A tryptophan sits directly ahead of the Cys-Gly-Pro-Cys motif in this target, a thioredoxin domain-containing protein from unclassified Anaerolineae, and the starting nanobody meets it with all three CDR loops. Every structure here is a model, and every verdict on binding comes from computation, not experiment.

The target, which may be one domain of a longer protein: MEAEEETQFIEQEPEAISLPFRGYLAPDFELTDLNGDINRLSDFRGNVVLINFWATWCGPCRREMSTFQAQFDDSGAEGFLVLAVNDDEPEDLIRFFINGLDLTFPILLDPGAKVQELYRVQRYPTSFFVDPDGVIRYIHLGLLTDKQLDDYLMKIKTEQ

The starting nanobody: QVQLVESGGGLVQAGGSLRLSCAASGAILRILETTWFRQAPGKEREFVAAVYAEDGRITYLPSVKGRFTISRDNAKNTVYLQMSSLKPEDTAVYYCGGTIKDLDTGERPRFYWGQGTQVTVSS

Numbering runs sequentially along each chain and follows no antibody scheme. On the target, the tryptophan is W57, in a loop with T56. Nearby lie an acidic stretch from D87 to E89, followed by P90, and helices carrying R62, D92, L93 and F96. Substitutions are always in the binder, and each mutant is compared with the baseline, the best design up to that point.

T35Y/R57F is predicted to diminish binding sharply. In the starting design, T35 of CDR1 only grazes target L93, while R57 of CDR2 hydrogen-bonds to the backbone of target T56 and lies near the like charge of target R62. The mutant cannot be placed on the target with confidence, so there are no new contacts to interpret, and neither substitution can be singled out.

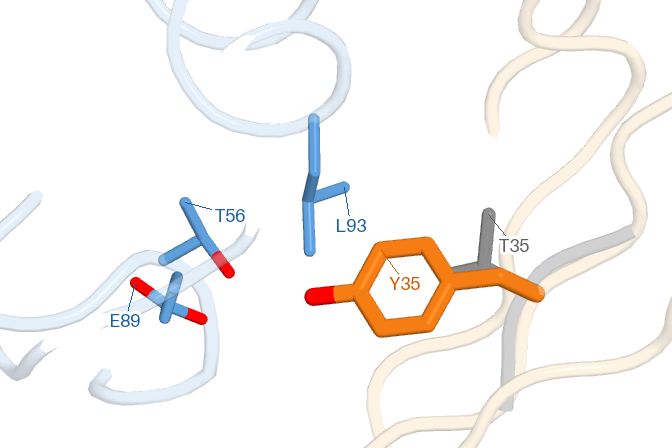
T35Y laid onto the starting pose near target T56, E89 and L93, with the old side chain gray, the new one orange and target residues blue. Only one of the repeated predictions is pictured each time, with dashes for its possible hydrogen bonds; a bond that most other predictions lack is treated as absent in the text.

G56D, in CDR2, leaves predicted binding about where it was. Neither the glycine nor the aspartate keeps a steady contact with the target, which probably explains the indifference. The baseline stays.

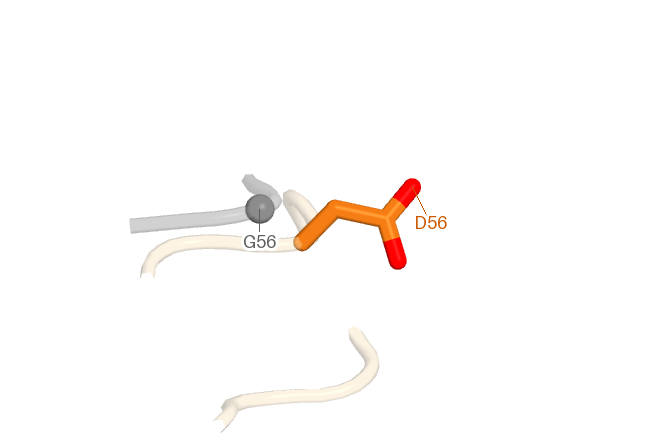
G56D, with no target residue close enough to be drawn.

E33D/R57N makes no appreciable difference to predicted binding. In CDR1, the shorter D33 still rests against target W57 and still holds a negative charge near target E89. N57 removes the positive charge beside target R62 but also loses the hydrogen bond to the target's T56 backbone. Those effects may cancel, and the pair is not kept.

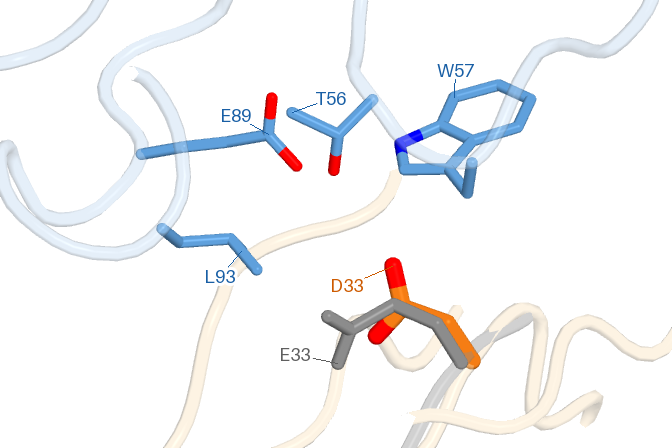
E33D beside target T56, W57, E89 and L93.

L32Y/E33G is predicted to boost binding, and it becomes the baseline. In CDR1, Y32 takes over the leucine's contact with target W57, offering an aromatic ring to the indole. G33 gives up the glutamate's contact with W57, but also clears away the charge near target E89, which aspartate had preserved. Relief of that repulsion is a plausible cause, though the two substitutions are not tested separately.

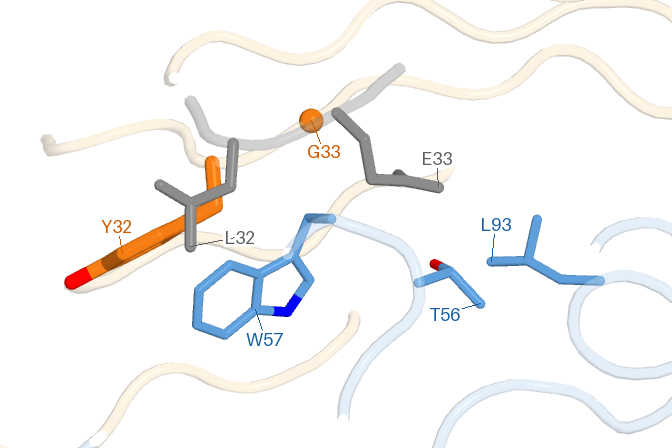
L32Y and E33G with target T56, W57 and L93.

With T35Y/G56D, the model predicts a further boost in binding, and both substitutions are carried forward. Y35 lies firmly against target L93, which the threonine scarcely reaches, while D56 again has no steady partner. Since G56D alone was neutral earlier, the added hydrophobic contact is the likelier source of the gain. The same tyrosine was part of the first mutant, so context seems to matter; perhaps G33 now leaves room for the ring.

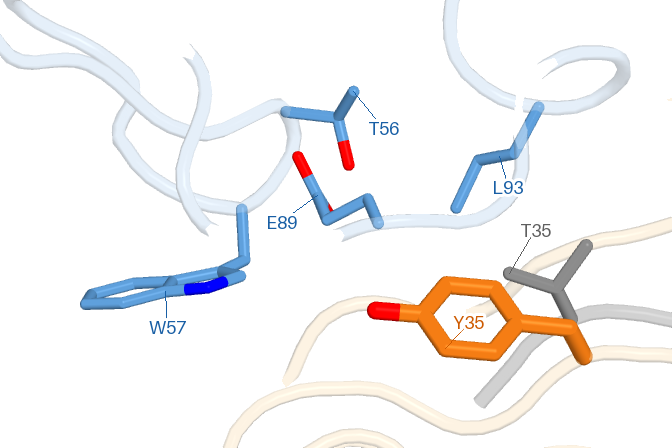
T35Y among target T56, W57, E89 and L93.

Y52V is predicted to diminish binding. In the baseline, this CDR2 tyrosine lies across target T56 and W57 and forms a hydrogen bond with T56. Valine keeps the W57 contact but loses both interactions with T56, presumably because it is too short to span the two residues. Y52 stays.

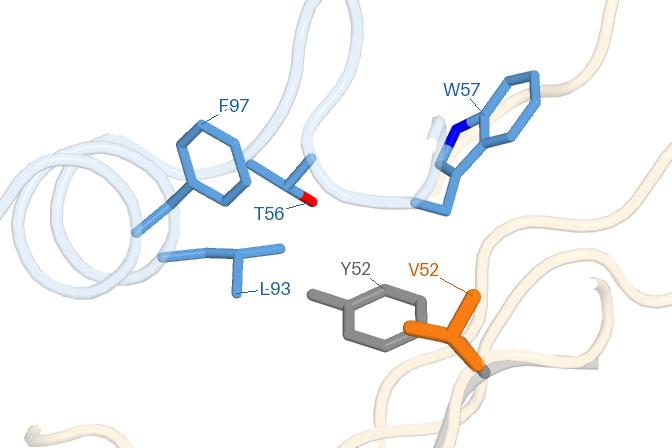
Y52V near target T56, W57, L93 and F97.

For Y52R, the prediction is greatly diminished binding. Arginine, like valine, touches target W57 and loses T56, so length alone does not replace the ring. The contacts do not explain why it fares worse than valine, although a charge may be costly in these largely nonpolar surroundings. The baseline is unchanged.

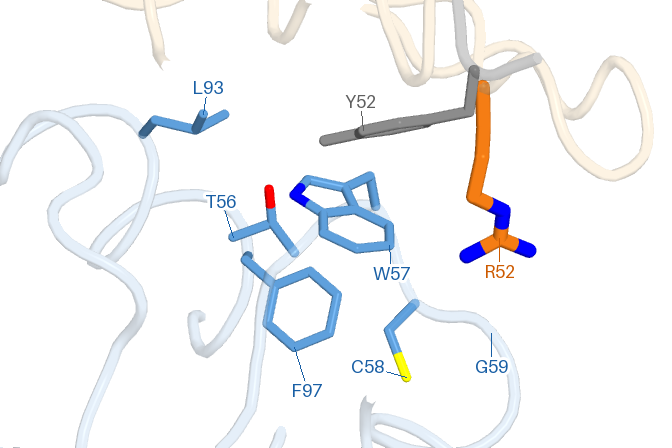
Y52R with target T56, W57, C58, G59, L93 and F97.

R57F, now on its own, is predicted to boost binding and joins the baseline. By this stage the binder's R57 no longer bonds to target T56, and its only notable interaction is the like-charge approach to target R62. Phenylalanine removes that repulsion and settles against R62, whose long side chain and flat guanidinium group make a good partner for a ring. Both substitutions of the first mutant are now in place, a reminder that a poor result on one background need not hold on another.

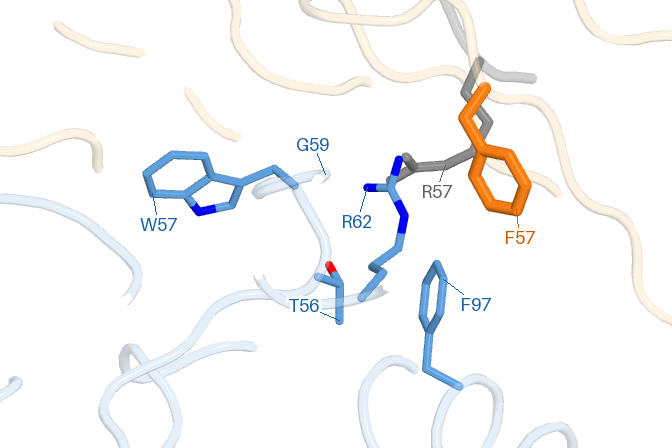
R57F near target T56, W57, G59, R62 and F97.

F57L/T99Y is predicted to diminish binding severely and is dropped. L57 only brushes target R62. In CDR3, Y99 keeps the threonine's contact with target W57 and adds a hydrogen bond to target D87, but contacts disappear elsewhere: binder Y52 loses its bond to target T56, binder T59 leaves target F96, and binder R108 loses its salt bridge to target D88. Such scattered losses suggest a shifted pose, though either substitution could be responsible.

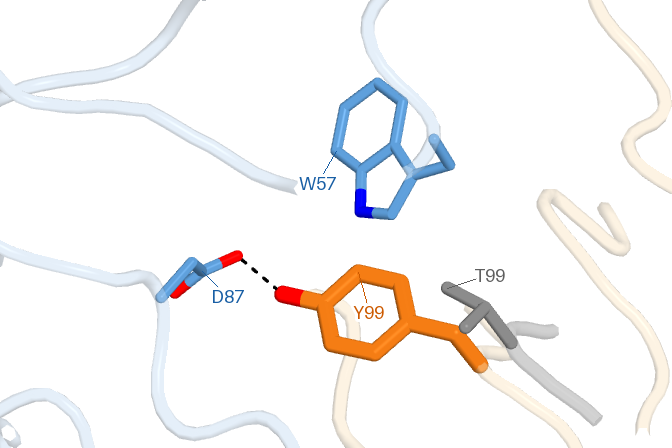
T99Y beside target W57 and D87.

F111R, in CDR3, is predicted to diminish binding as well. The phenylalanine rests on target P90. Arginine touches both E89 and P90, hydrogen-bonds to the backbone of D87 and D88, and forms a salt bridge with D87, while binder R108 loses its bridge to target D88. The two arginines may compete for one acidic patch, and the new polar contacts may not repay the cost of shedding water and losing a ring against proline. F111 is retained.

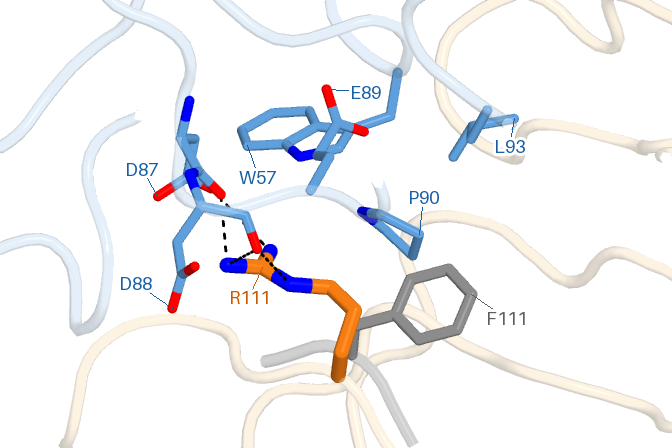
F111R with target W57, D87, D88, E89, P90 and L93.

The double serine mutant Y35S/R108S is also predicted to diminish binding. S35 makes only glancing contact with target L93. In CDR3, R108 bridges to target D87 and D88 and leans on A113, whereas S108 loses all of this and merely skims target Q116. Two contact patches thin out together, so the loss cannot be apportioned, and neither serine is kept.

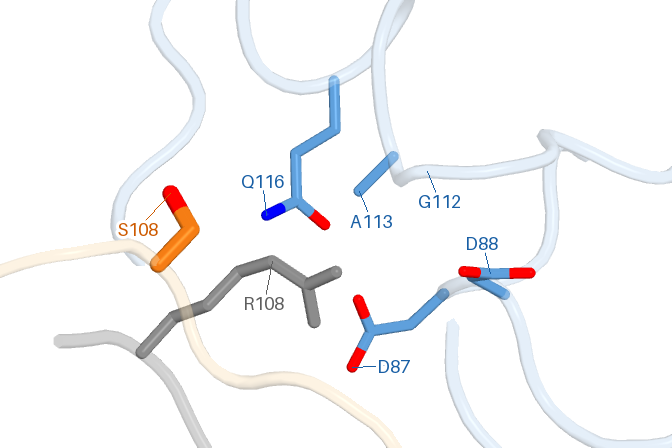
R108S near target D87, D88, G112, A113 and Q116.

T99L/R108G brings a prediction of drastically diminished binding, and the baseline stands. The mutant replaces the threonine against target W57 with a larger side chain and removes the arginine that reaches target D87, D88 and A113. No reliable pose emerges, so any explanation, whether crowding at 99 or a looser CDR3 with fewer contacts, is conjecture.

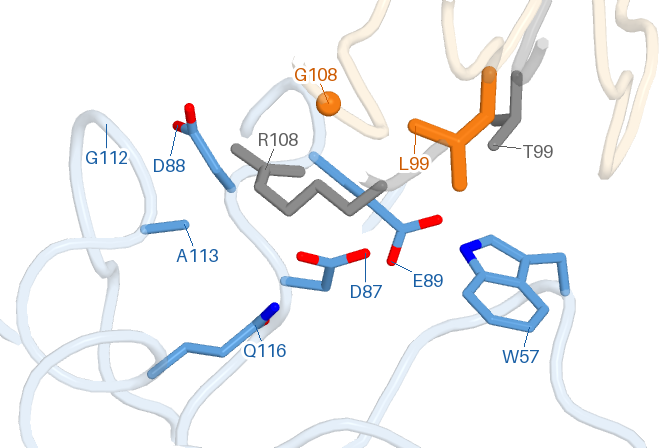
T99L and R108G with target W57, D87, D88, E89, A113 and Q116.

Y52R/R108Q is predicted to diminish binding by a wide margin and is set aside. R52 again holds only target W57, and Q108 trades the salt bridges and the A113 contact for a hydrogen bond to the backbone of target V121. Target R62 also loses its salt bridge with binder D55 and its contact with binder F57. Y52R alone was already very damaging, so this says little about glutamine at 108.

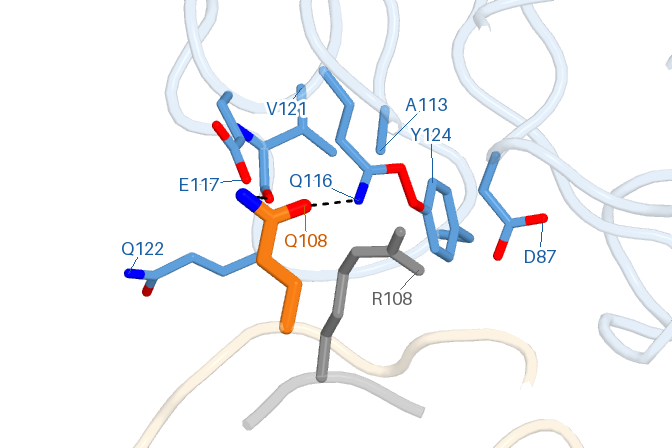
R108Q near target D87, A113, Q116, V121, Q122 and Y124.

T99I alone is predicted to diminish binding steeply. Isoleucine still touches target W57, and binder F111 gains contact with target L93, while binder Y52 loses its hydrogen bond to target T56. These modest changes hardly account for so large a drop. Still, every mutant with a larger, less polar residue at 99 has fared badly, which suggests a tight space or a need for the threonine's hydroxyl. T99 stays.

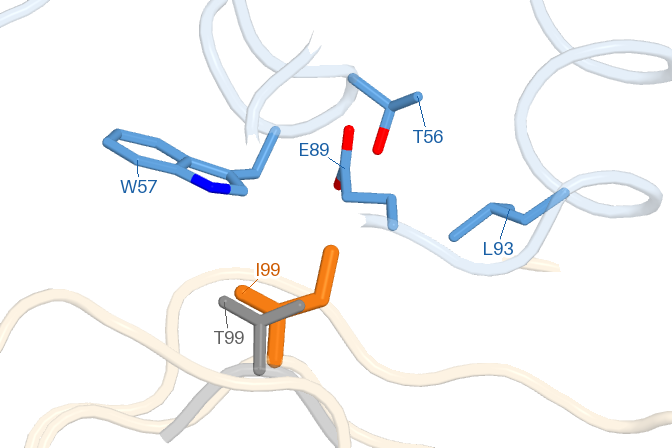
T99I with target T56, W57, E89 and L93.

Y32V/R108L holds predicted binding roughly level and does not displace the baseline. V32 maintains the contact with target W57. L108 gives up target D87, D88 and A113 and instead nestles against Q116, Q122 and Y124. The salt bridges therefore appear replaceable when the side chain finds another surface to cover, which serine and glutamine did not do to the same extent.

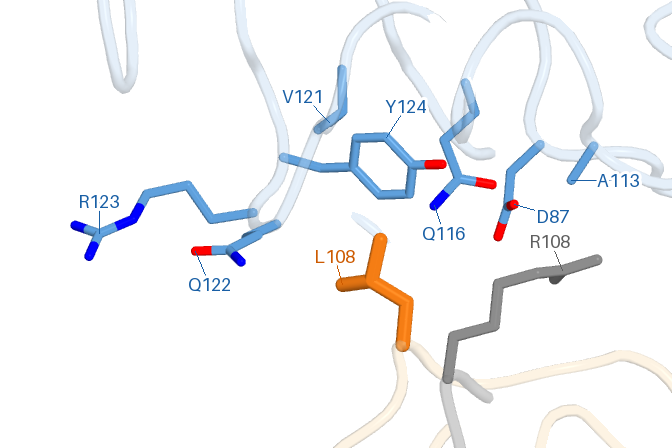
R108L among target D87, A113, Q116, Q122 and Y124.

Under Y32I/Y52F, predicted binding is essentially unchanged, so the baseline remains. I32 is another hydrophobic partner for target W57. F52 lacks the hydroxyl that bonds to target T56, yet still covers T56 and W57 and now reaches target R62 and F97; binder T59 also picks up F97. Set beside valine and arginine, this suggests that the ring at 52 matters more than its hydrogen bond.

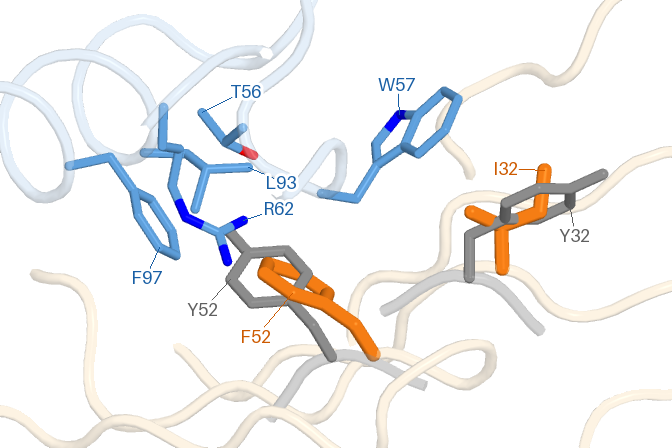
Y32I and Y52F with target T56, W57, R62, L93 and F97.

The best design overall is L32Y/E33G/T35Y/G56D/R57F, which has a confidently modelled interface and is predicted to bind far better than the starting nanobody.

Its sequence: QVQLVESGGGLVQAGGSLRLSCAASGAILRIYGTYWFRQAPGKEREFVAAVYAEDDFITYLPSVKGRFTISRDNAKNTVYLQMSSLKPEDTAVYYCGGTIKDLDTGERPRFYWGQGTQVTVSS

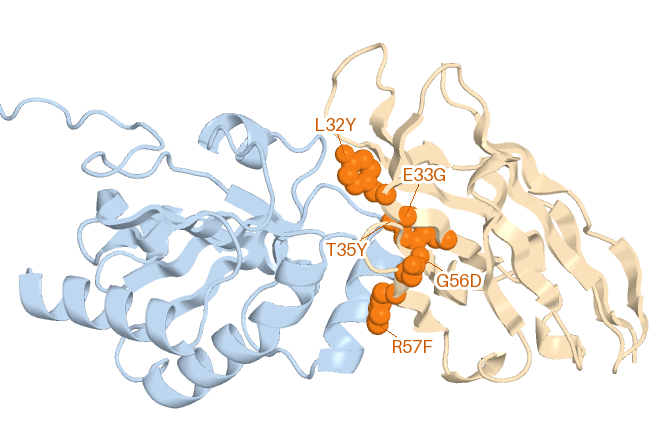
The whole final complex, with the target pale blue, the binder pale orange and the side chains that differ from the start as orange spheres.

The predictions favor a binder that surrounds target W57, here with Y32, Y52, T99 and P109. Position 52 wants an aromatic ring, tyrosine or apparently phenylalanine, and position 99 is best left as threonine. Position 32 seems to accept several hydrophobic side chains. Tyrosine at 35 covers target L93 and is favored with glycine at 33, while phenylalanine suits both 57, against target R62, and 111, against target P90. Position 108 can use arginine to reach target D87 and D88 or, it appears, leucine to reach Q116, Q122 and Y124.

The remaining contacts are modelled but never varied. From the binder's framework, F37 and F47 cover target D92, L93 and F96, R45 pairs with D92, and W113 meets P90. From CDR2, E54 bonds to the target's G59 backbone, D55 pairs with R62, and T59 touches F96.

The models argue against valine or arginine at 52, bulkier residues at 99, arginine at 111, and shrinking 35 and 108 together. Like charges beside target R62, and probably E89, are also best avoided. Extra hydrogen bonds and salt bridges do not reliably improve predicted binding here, especially when they come at the expense of contacts already in place.